The target is PhaE, a subunit of the bacterial polymerase that makes poly(3-hydroxyalkanoate) storage polymers. The site is a mostly helical surface where several arginines lie among hydrophobic side chains, and the binder is an 81-residue minibinder that meets it with two helices and the loop between them. All structures and effects described here are model-based predictions, and none has been tested experimentally.

Target sequence: MPKGPTTADAQVILQLYDLRREAEMRKARSWWFGSFWPQGVDDFMKVMNAVGTPENAWLRQVAGYWDMAAALAVQGAVNQELFLVPSFSGEMFTVFAKVRPFLKELREKIGNPELLANIETLINGSKKERERLKQFEVRLAARRKLMMEAAAAKAS

Starting binder sequence: SEEAEEALTSREAAYEDLLWFFEYGDGALSDEYIIALLEYPISAIEKLANDPGNSDDLRRRARKLVRKARRLHRRAVRRAQ

A model of the two together, with the target as the first chain:
Amino acid sequence: MPKGPTTADAQVILQLYDLRREAEMRKARSWWFGSFWPQGVDDFMKVMNAVGTPENAWLRQVAGYWDMAAALAVQGAVNQELFLVPSFSGEMFTVFAKVRPFLKELREKIGNPELLANIETLINGSKKERERLKQFEVRLAARRKLMMEAAAAKAS
Amino acid sequence: SEEAEEALTSREAAYEDLLWFFEYGDGALSDEYIIALLEYPISAIEKLANDPGNSDDLRRRARKLVRKARRLHRRAVRRAQ
Repeated sequence: MPKGPTTADAQVILQLYDLRREAEMRKARSWWFGSFWPQGVDDFMKVMNAVGTPENAWLRQVAGYWDMAAALAVQGAVNQELFLVPSFSGEMFTVFAKVRPFLKELREKIGNPELLANIETLINGSKKERERLKQFEVRLAARRKLMMEAAAAKAS
Repeated sequence: SEEAEEALTSREAAYEDLLWFFEYGDGALSDEYIIALLEYPISAIEKLANDPGNSDDLRRRARKLVRKARRLHRRAVRRAQ
């Protein structure tokens, strides 16, 4: 059995958390979690192809952050149990849940089979994490539906 | 009915998502966003709770969710001040 988390693991986690609090990253997270609702490859690619827009940068910044962070856990550079504490990595599950329904098609379209692969490896690494993903998918779909209903009510 | 059950279940899940971001999101969803999104569903959930055509169990769950949503709404309003 691997050892439990160390103070070095805690330092990595705290540094990763600090990176999320950078001003532009806060805007990117707010956009990803509150405004970005891709319904398929075409929706994702509209943003990916819009080089130079804030949304393009925010897309890349959050996706890149989480896949790099997940790579550290996959490679054993940070303790996975500590990394997977819900209060730290719950956003990773939300990012993956937004893309997972069309990820295979997206990878094919872009020609990159490794897009979000570290996140996928980490989440698929146990039954517990796969079940957590399902819970995030249910919650996310429900919030999207609520947003759509609220927007329709305002317009009327 | 199945429609009422689905509507309540969906709103319960949305509440849980908003609660999660409120507690752990570190500002990824603003307090103002959470406030706005809670204000709409409270009235819809109350309609489910007050519809005599719905089962007692469904109405009880709806009333519980209204109480939770109002509590979270008050917490978010206080934090936003």

Each trial makes substitutions in the binder and is compared with the template, the best design so far.

Trial 1 is A14Y/L29Y. The binder's A14, in the first helix, rests against the target's A142 and L146, while L29, in the loop, contacts the target's F33 and R143. Per the model, the pair greatly impairs recognition of the target. No reliable pose emerges, so there are no new contacts to inspect, but the tyrosines may be too large for these spaces.

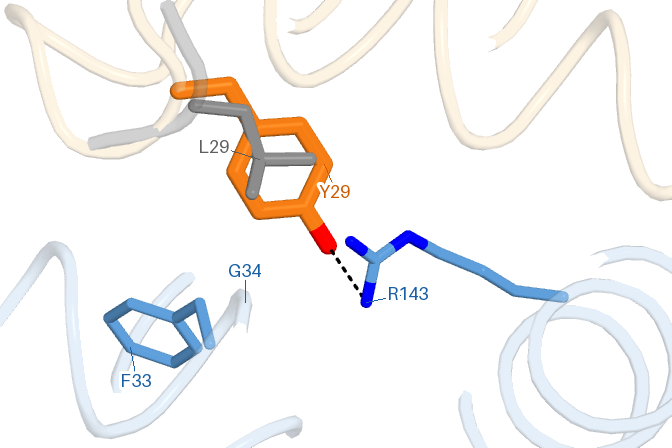
L29Y near the target's F33, G34 and R143, with the old side chain gray, the new one orange and target residues blue. In every panel, a dashed line is a polar contact in that particular model; some don't hold up in repeat predictions, and the text doesn't count them.

Trial 2, A14F/A28D, changes A14 again, along with a loop alanine that leans on the target's F33. For this mutant, predicted binding is sharply diminished. The complex cannot be placed with confidence. A ring at position 14 could crowd the target helix, and aspartate is a poor partner for an aromatic face.

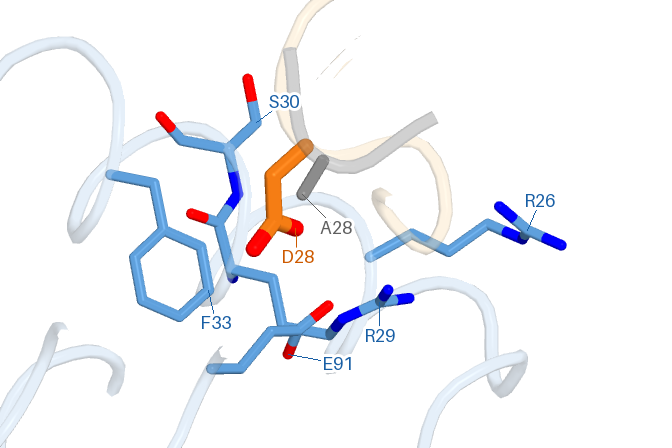
A28D laid onto the earlier design's pose, near the target's R29, S30 and F33.

Let's talk about trial 3, E16N/D26E. The binder's E16 lies against the target's R139. Its D26 contacts the target's Y17, forms salt bridges with R21 and R26, and makes a backbone hydrogen bond to R26. The change hurts predicted binding. N16 only grazes R139, and E26 gains a hydrogen bond to Y17 but keeps only the R21 salt bridge. Looser contact with the arginines may be the cost.

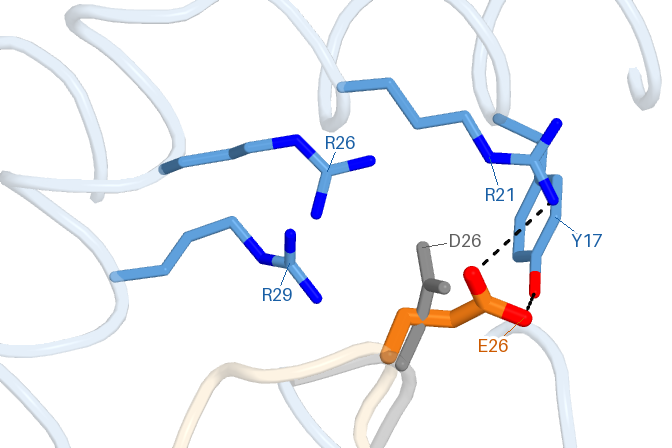
D26E among the target's Y17, R21, R26 and R29.

Trial 4, S10A/D26Y, replaces that same aspartate and a first-helix serine that just brushes the target's A142 and K145. On this prediction, binding would be much weaker. A10 hardly reaches the target. Y26 contacts the target's Y17 and makes a backbone hydrogen bond to R29, but both salt bridges vanish, suggesting that this basic patch prefers an acid.

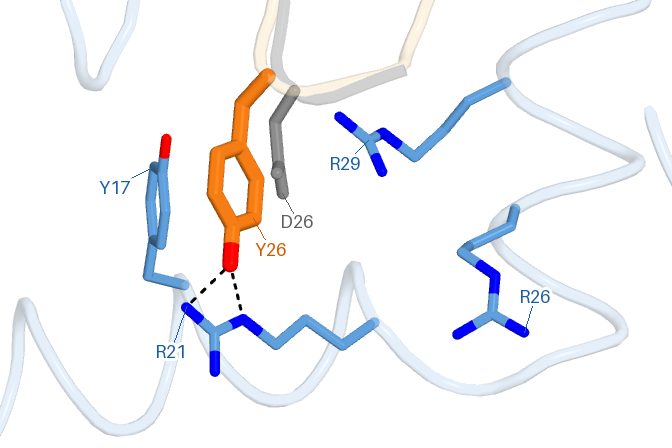
D26Y beside the target's Y17, R21 and R26.

Trial 5 is D17E/Y33R. The binder's D17 lies against the target's R139 and R143, pairing with the charge of R143. Y33, in the second helix, covers the target's G34 and M147 and hydrogen-bonds to R143. Together the substitutions greatly weaken modelled binding. E17 keeps the aspartate's contacts, but R33 engages only G34, and the binder's L18 and L37 lose R143. Putting a positive charge where tyrosine held an arginine plausibly unsettles the area.

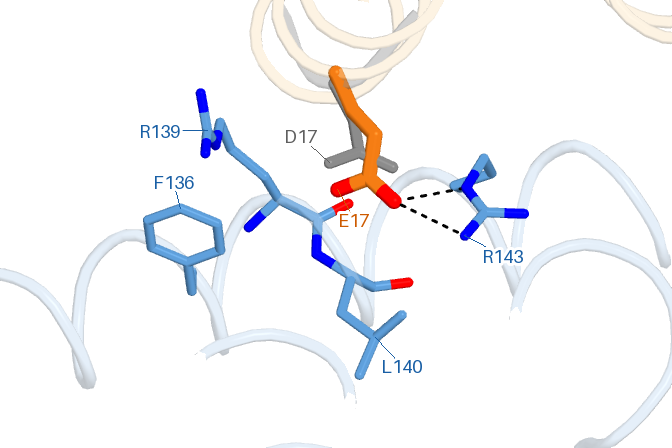
D17E with the target's R139 and R143.

Trial 6, W20T/Y40I, replaces two aromatics. W20 sits on the target's G90 and F136, and Y40 spans its L146, E149, A150 and A153. Per the model, this impairs recognition. T20 trades the tryptophan's contacts for a hydrogen bond to R139, and I40 reaches only A150. The smaller side chains probably cover too little surface.

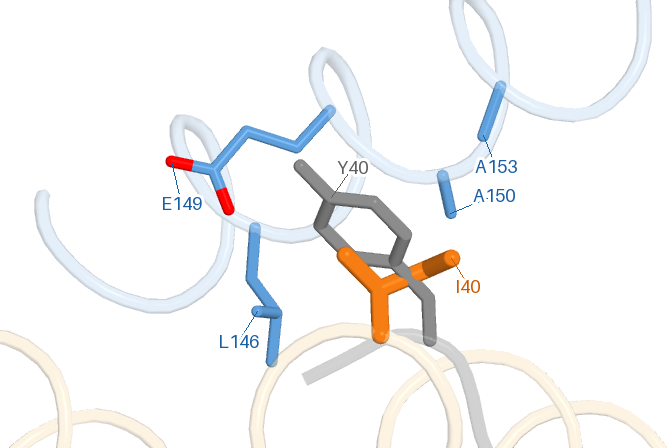
Y40I facing the target's L146, E149, A150 and A153.

Trial 7, L18R/Y33D, alters two binder residues that meet the target's R143, the leucine by packing and the tyrosine by a hydrogen bond. The mutant's computed binding is severely diminished. No dependable pose is found, though replacing two largely nonpolar side chains with charged ones may strip away needed packing.

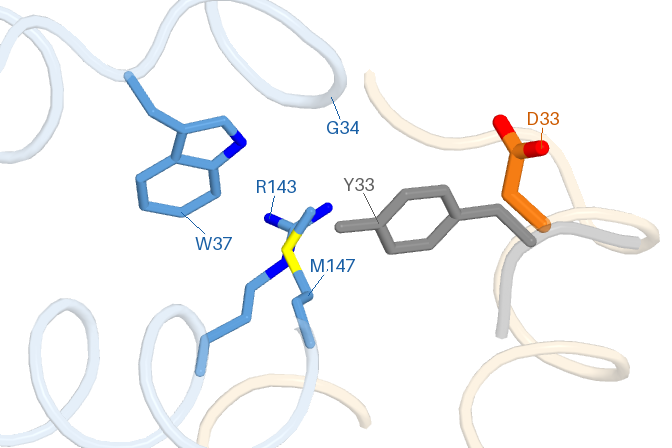
Y33D near the target's G34, W37, R143 and M147.

Let's talk about trial 8, S10L/D17N. The binder's S10 scarcely meets the target's A142 and K145, while D17 contacts R139 and forms its salt bridge with R143. The pair helps predicted binding and becomes the template. L10 now packs against A142 and K145, N17 keeps both arginine contacts and hydrogen-bonds to R143, and the binder's A13 picks up R139. Leucine may fill space that serine left empty, and a neutral partner seems enough for R143, although the two effects cannot be separated.

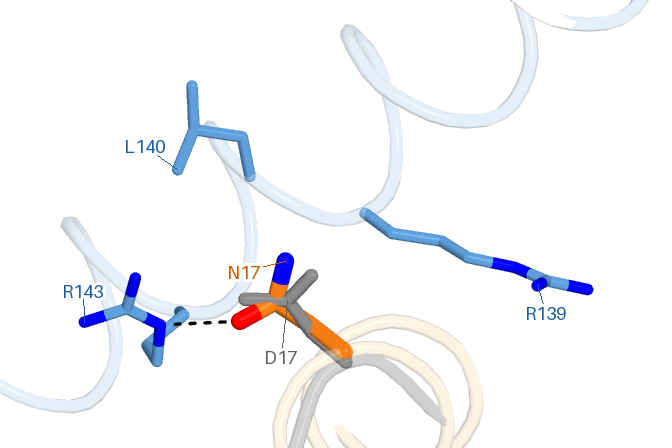
D17N beside the target's R139, L140 and R143.

Trial 9, A14M/N17D, changes the alanine facing the target's A142 and L146 and returns the asparagine at R143 to aspartate. On this prediction, binding would be far weaker. The salt bridge returns and M14 adds contact with R143, but the binder's L37 and Y40 both lose L146. Methionine may be displacing the second helix from that leucine.

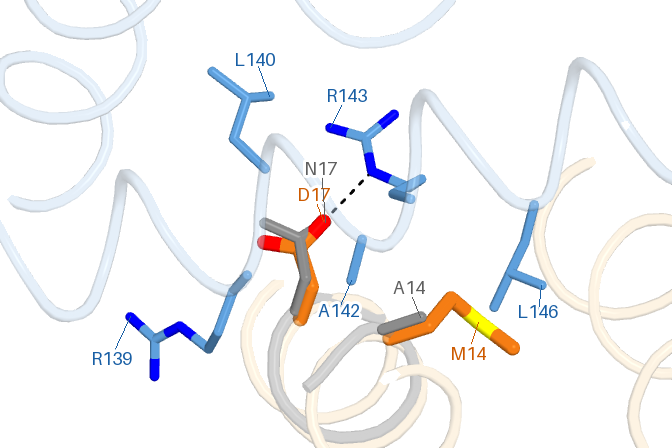
A14M/N17D against the target's R139, A142, R143 and L146.

Trial 10 is N17M/Y33R. Both original residues hydrogen-bond to the target's R143, and in this template Y33 also bonds to the backbone of its G34. The substitutions markedly weaken predicted binding. The model settles on no trustworthy pose, perhaps because R143 is offered a nonpolar side chain and a like charge in place of two polar partners.

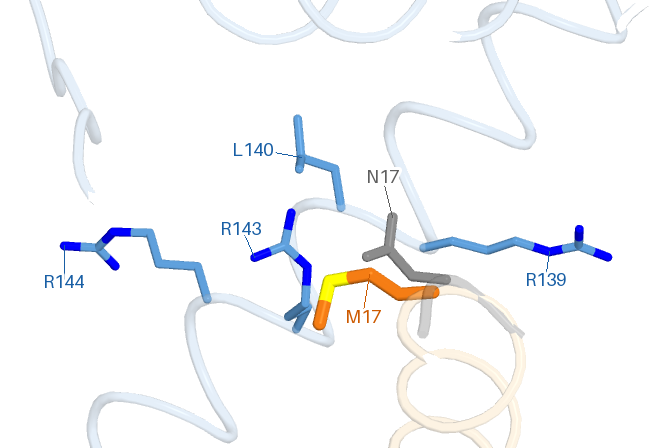
N17M laid onto the earlier design's pose, near the target's R139, L140 and R143.

Trial 11, N17W/G27E, replaces the asparagine at the target's R139 and R143 and a loop glycine that skims its R26. Per the model, recognition is badly impaired. W17 reaches the target's W37 and L140 but makes no hydrogen bond to R143, and the binder's L29 loses that arginine. E27 forms a salt bridge with R26 while D26 gives one up. The new contacts seem to come at the expense of existing ones.

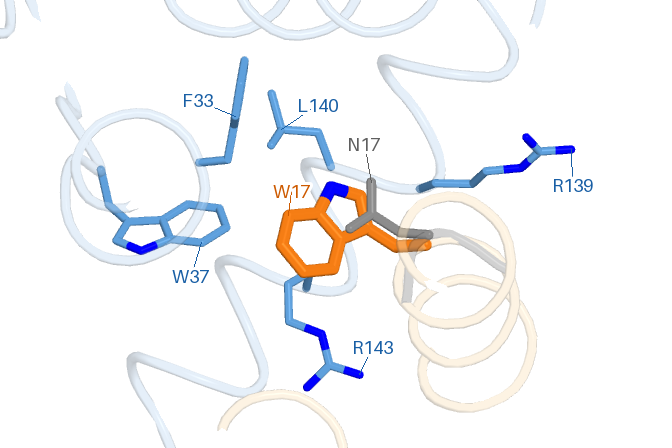
N17W among the target's W37, R139, L140 and R143.

Trial 12, A14D/L18S, puts polar residues where alanine meets the target's A142 and L146 and leucine meets its R143. Predicted binding of this mutant is greatly diminished. D14 forms a salt bridge with R143, but S18 makes no lasting contact and the binder's N17 lets go of the arginine. An added charge pair apparently cannot replace the original fit.

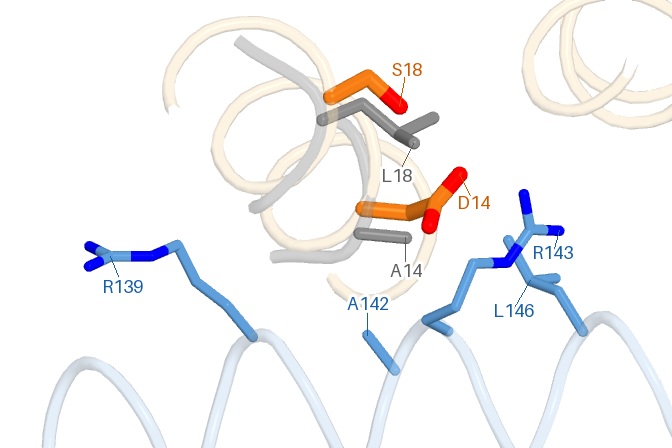
A14D/L18S by the target's A142, R143 and L146.

Let's talk about trial 13, E16I/Y40W. E16 contacts the target's R139, and Y40 lies along the target helix around L146 and A150. The combination hurts modelled binding. I16 still touches R139, but W40 contacts only A153. Since isoleucine also lost coverage at position 40, tyrosine's shape may matter more than bulk.

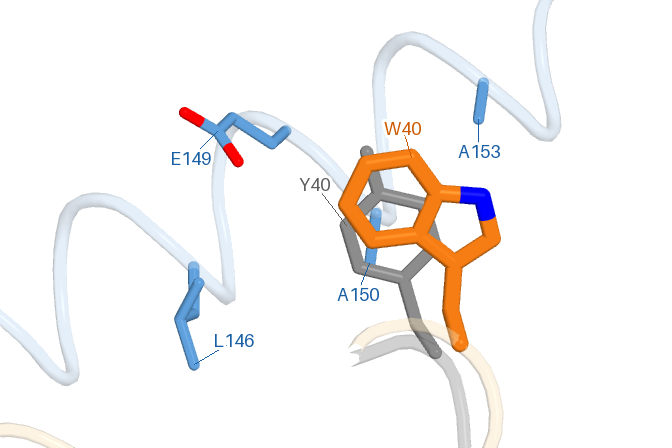
Y40W facing the target's L146, E149, A150 and A153.

Trial 14 is D26T/L37Y. D26 pairs with the target's R21 and R26, and the second-helix L37 nestles against its R143, L146 and M147. On this prediction, binding would be much weaker. T26 makes only a backbone hydrogen bond to the target's R29. Y37 bonds to the backbone of R143 but loses L146, as do the binder's A14 and Y40. Both the missing charge and the disturbed packing could contribute.

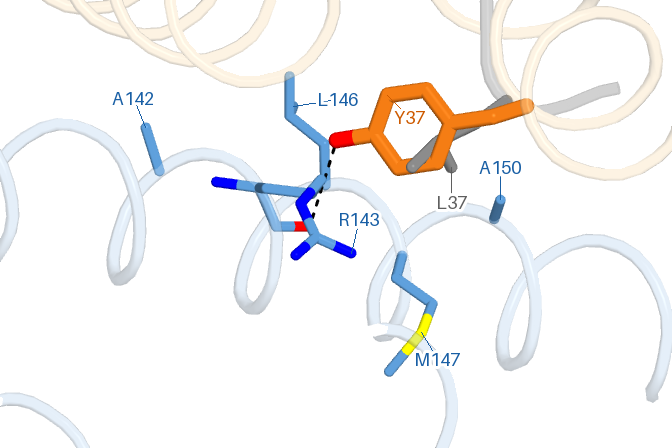
L37Y next to the target's R143, L146 and M147.

Trial 15, N17Y/Y33E, revisits the two binder side chains that hydrogen-bond to the target's R143. It weakens computed binding by a wide margin. Y17 reaches the target's W37 and L140 and bonds to the backbone of its F33, while E33 bonds to S30 and abandons G34 and M147. Neither hydrogen-bonds to R143, a likely part of the loss.

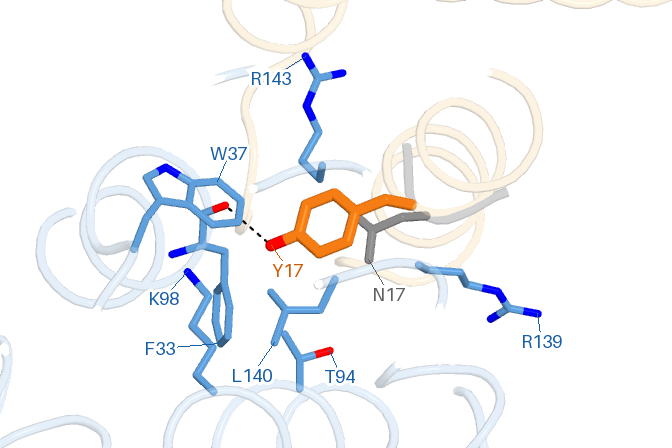
N17Y among the target's F33, W37, L140 and R143.

Trial 16 is L18H/G25D. L18 rests on the target's R143, and the loop residue G25 makes a backbone hydrogen bond to its R29. Per the model, recognition is strongly impaired. H18 retains the R143 contact, but D25 loses the backbone bond and lands near the target's E91, where the two negative charges probably repel.

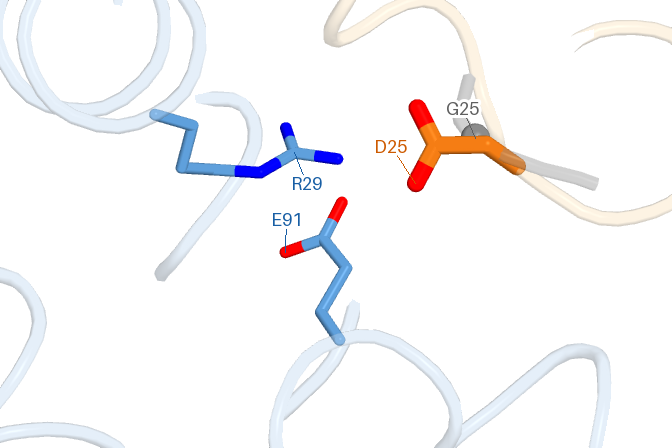
G25D with the target's R29 and E91.

Trial 17, L18F/G27L, enlarges the leucine at the target's R143 and the glycine at the fringe of its R26. Predicted binding of the mutant is heavily diminished. F18 still meets R143 and L27 adds almost nothing, while the binder's L29 and L37 lose R143 and L37 also loses L146. The ring may crowd its neighbors, or the loop may need glycine's flexibility.

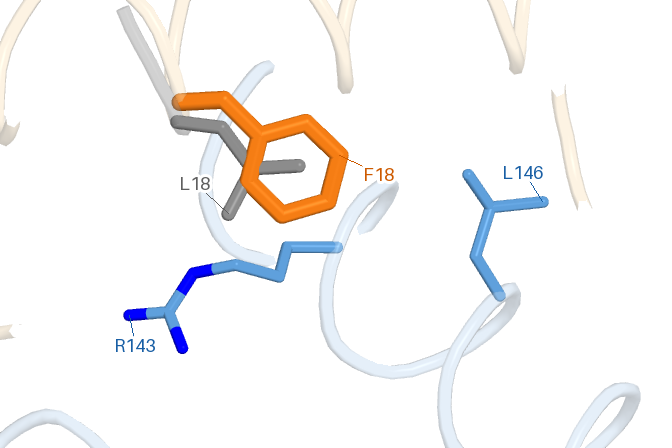
L18F near the target's R143 and L146.

Let's talk about trial 18, G25A/A28Q. G25 bonds through its backbone to the target's R29, and A28 touches its F33. The pair hurts predicted binding badly. Without a credible pose, contacts offer no explanation, though the loop may have little room for larger residues.

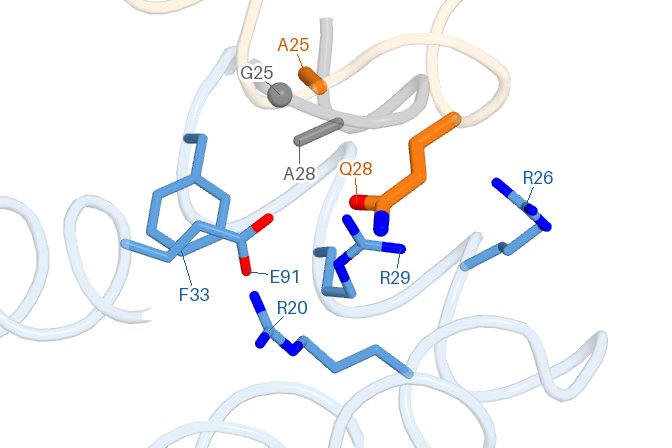
G25A/A28Q laid onto the earlier design's pose, near the target's R29, F33 and E91.

Trial 19 is R11Y/P41L. R11, in the first helix, forms a salt bridge with the target's E149, and P41, in the second, touches its L146. On this prediction, binding would be stronger, and both substitutions are kept. Y11 packs against L146 and E149 and hydrogen-bonds to E149, as the binder's Y40 now does too. L41 keeps the L146 contact. In the loop, D26 loses its salt bridge to the target's R26 but gains a backbone bond to R29. Fuller burial of L146 may explain the gain, and replacing proline could steady the helix, but neither substitution was tried alone.

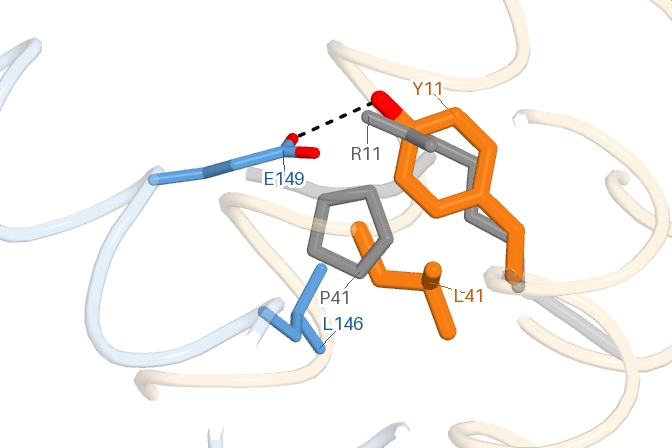
R11Y/P41L around the target's L146 and E149.

The best design overall is S10L/R11Y/D17N/P41L, predicted to bind far better than the start and with a confidently modelled interface.

Final binder sequence: SEEAEEALTLYEAAYENLLWFFEYGDGALSDEYIIALLEYLISAIEKLANDPGNSDDLRRRARKLVRKARRLHRRAVRRAQ

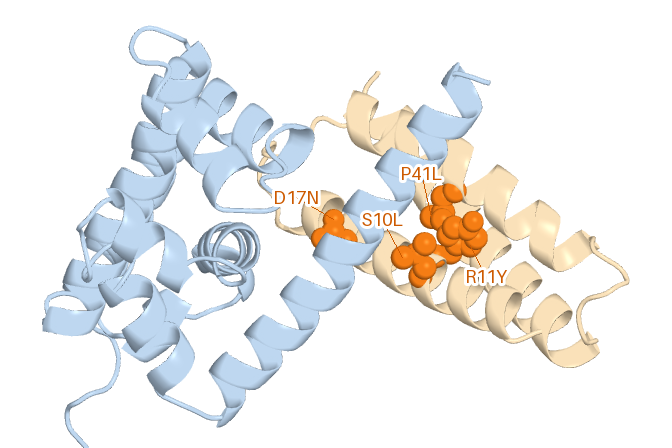
The whole final complex, with the target pale blue, the binder pale orange and side chains that differ from the start as orange spheres.

Because every substitution came with a partner, preferences at single positions remain inferences. The predictions favor a binder that closely surrounds the target's R143 and L146. For R143, that means a compact polar residue such as asparagine at binder position 17, tyrosine at 33, and leucines at 18, 29 and 37. For L146 and its neighbors, it means a small alanine at 14, leucines at 10 and 41, and tyrosines at 11 and 40 that can also hydrogen-bond to the target's E149.

Elsewhere, the favored designs keep the binder's W20 on the target's G90 and F136, and E16 at its R139. Their loop has small residues at 25, 27 and 28, with aspartate at 26 facing the target's R21. The predictions argue against bulk or charge at binder position 14, large rings at 17, charge at 33 and an acid near the target's E91. They also discourage adding a salt bridge or hydrogen bond when it costs the existing packing around the target's R143 and L146.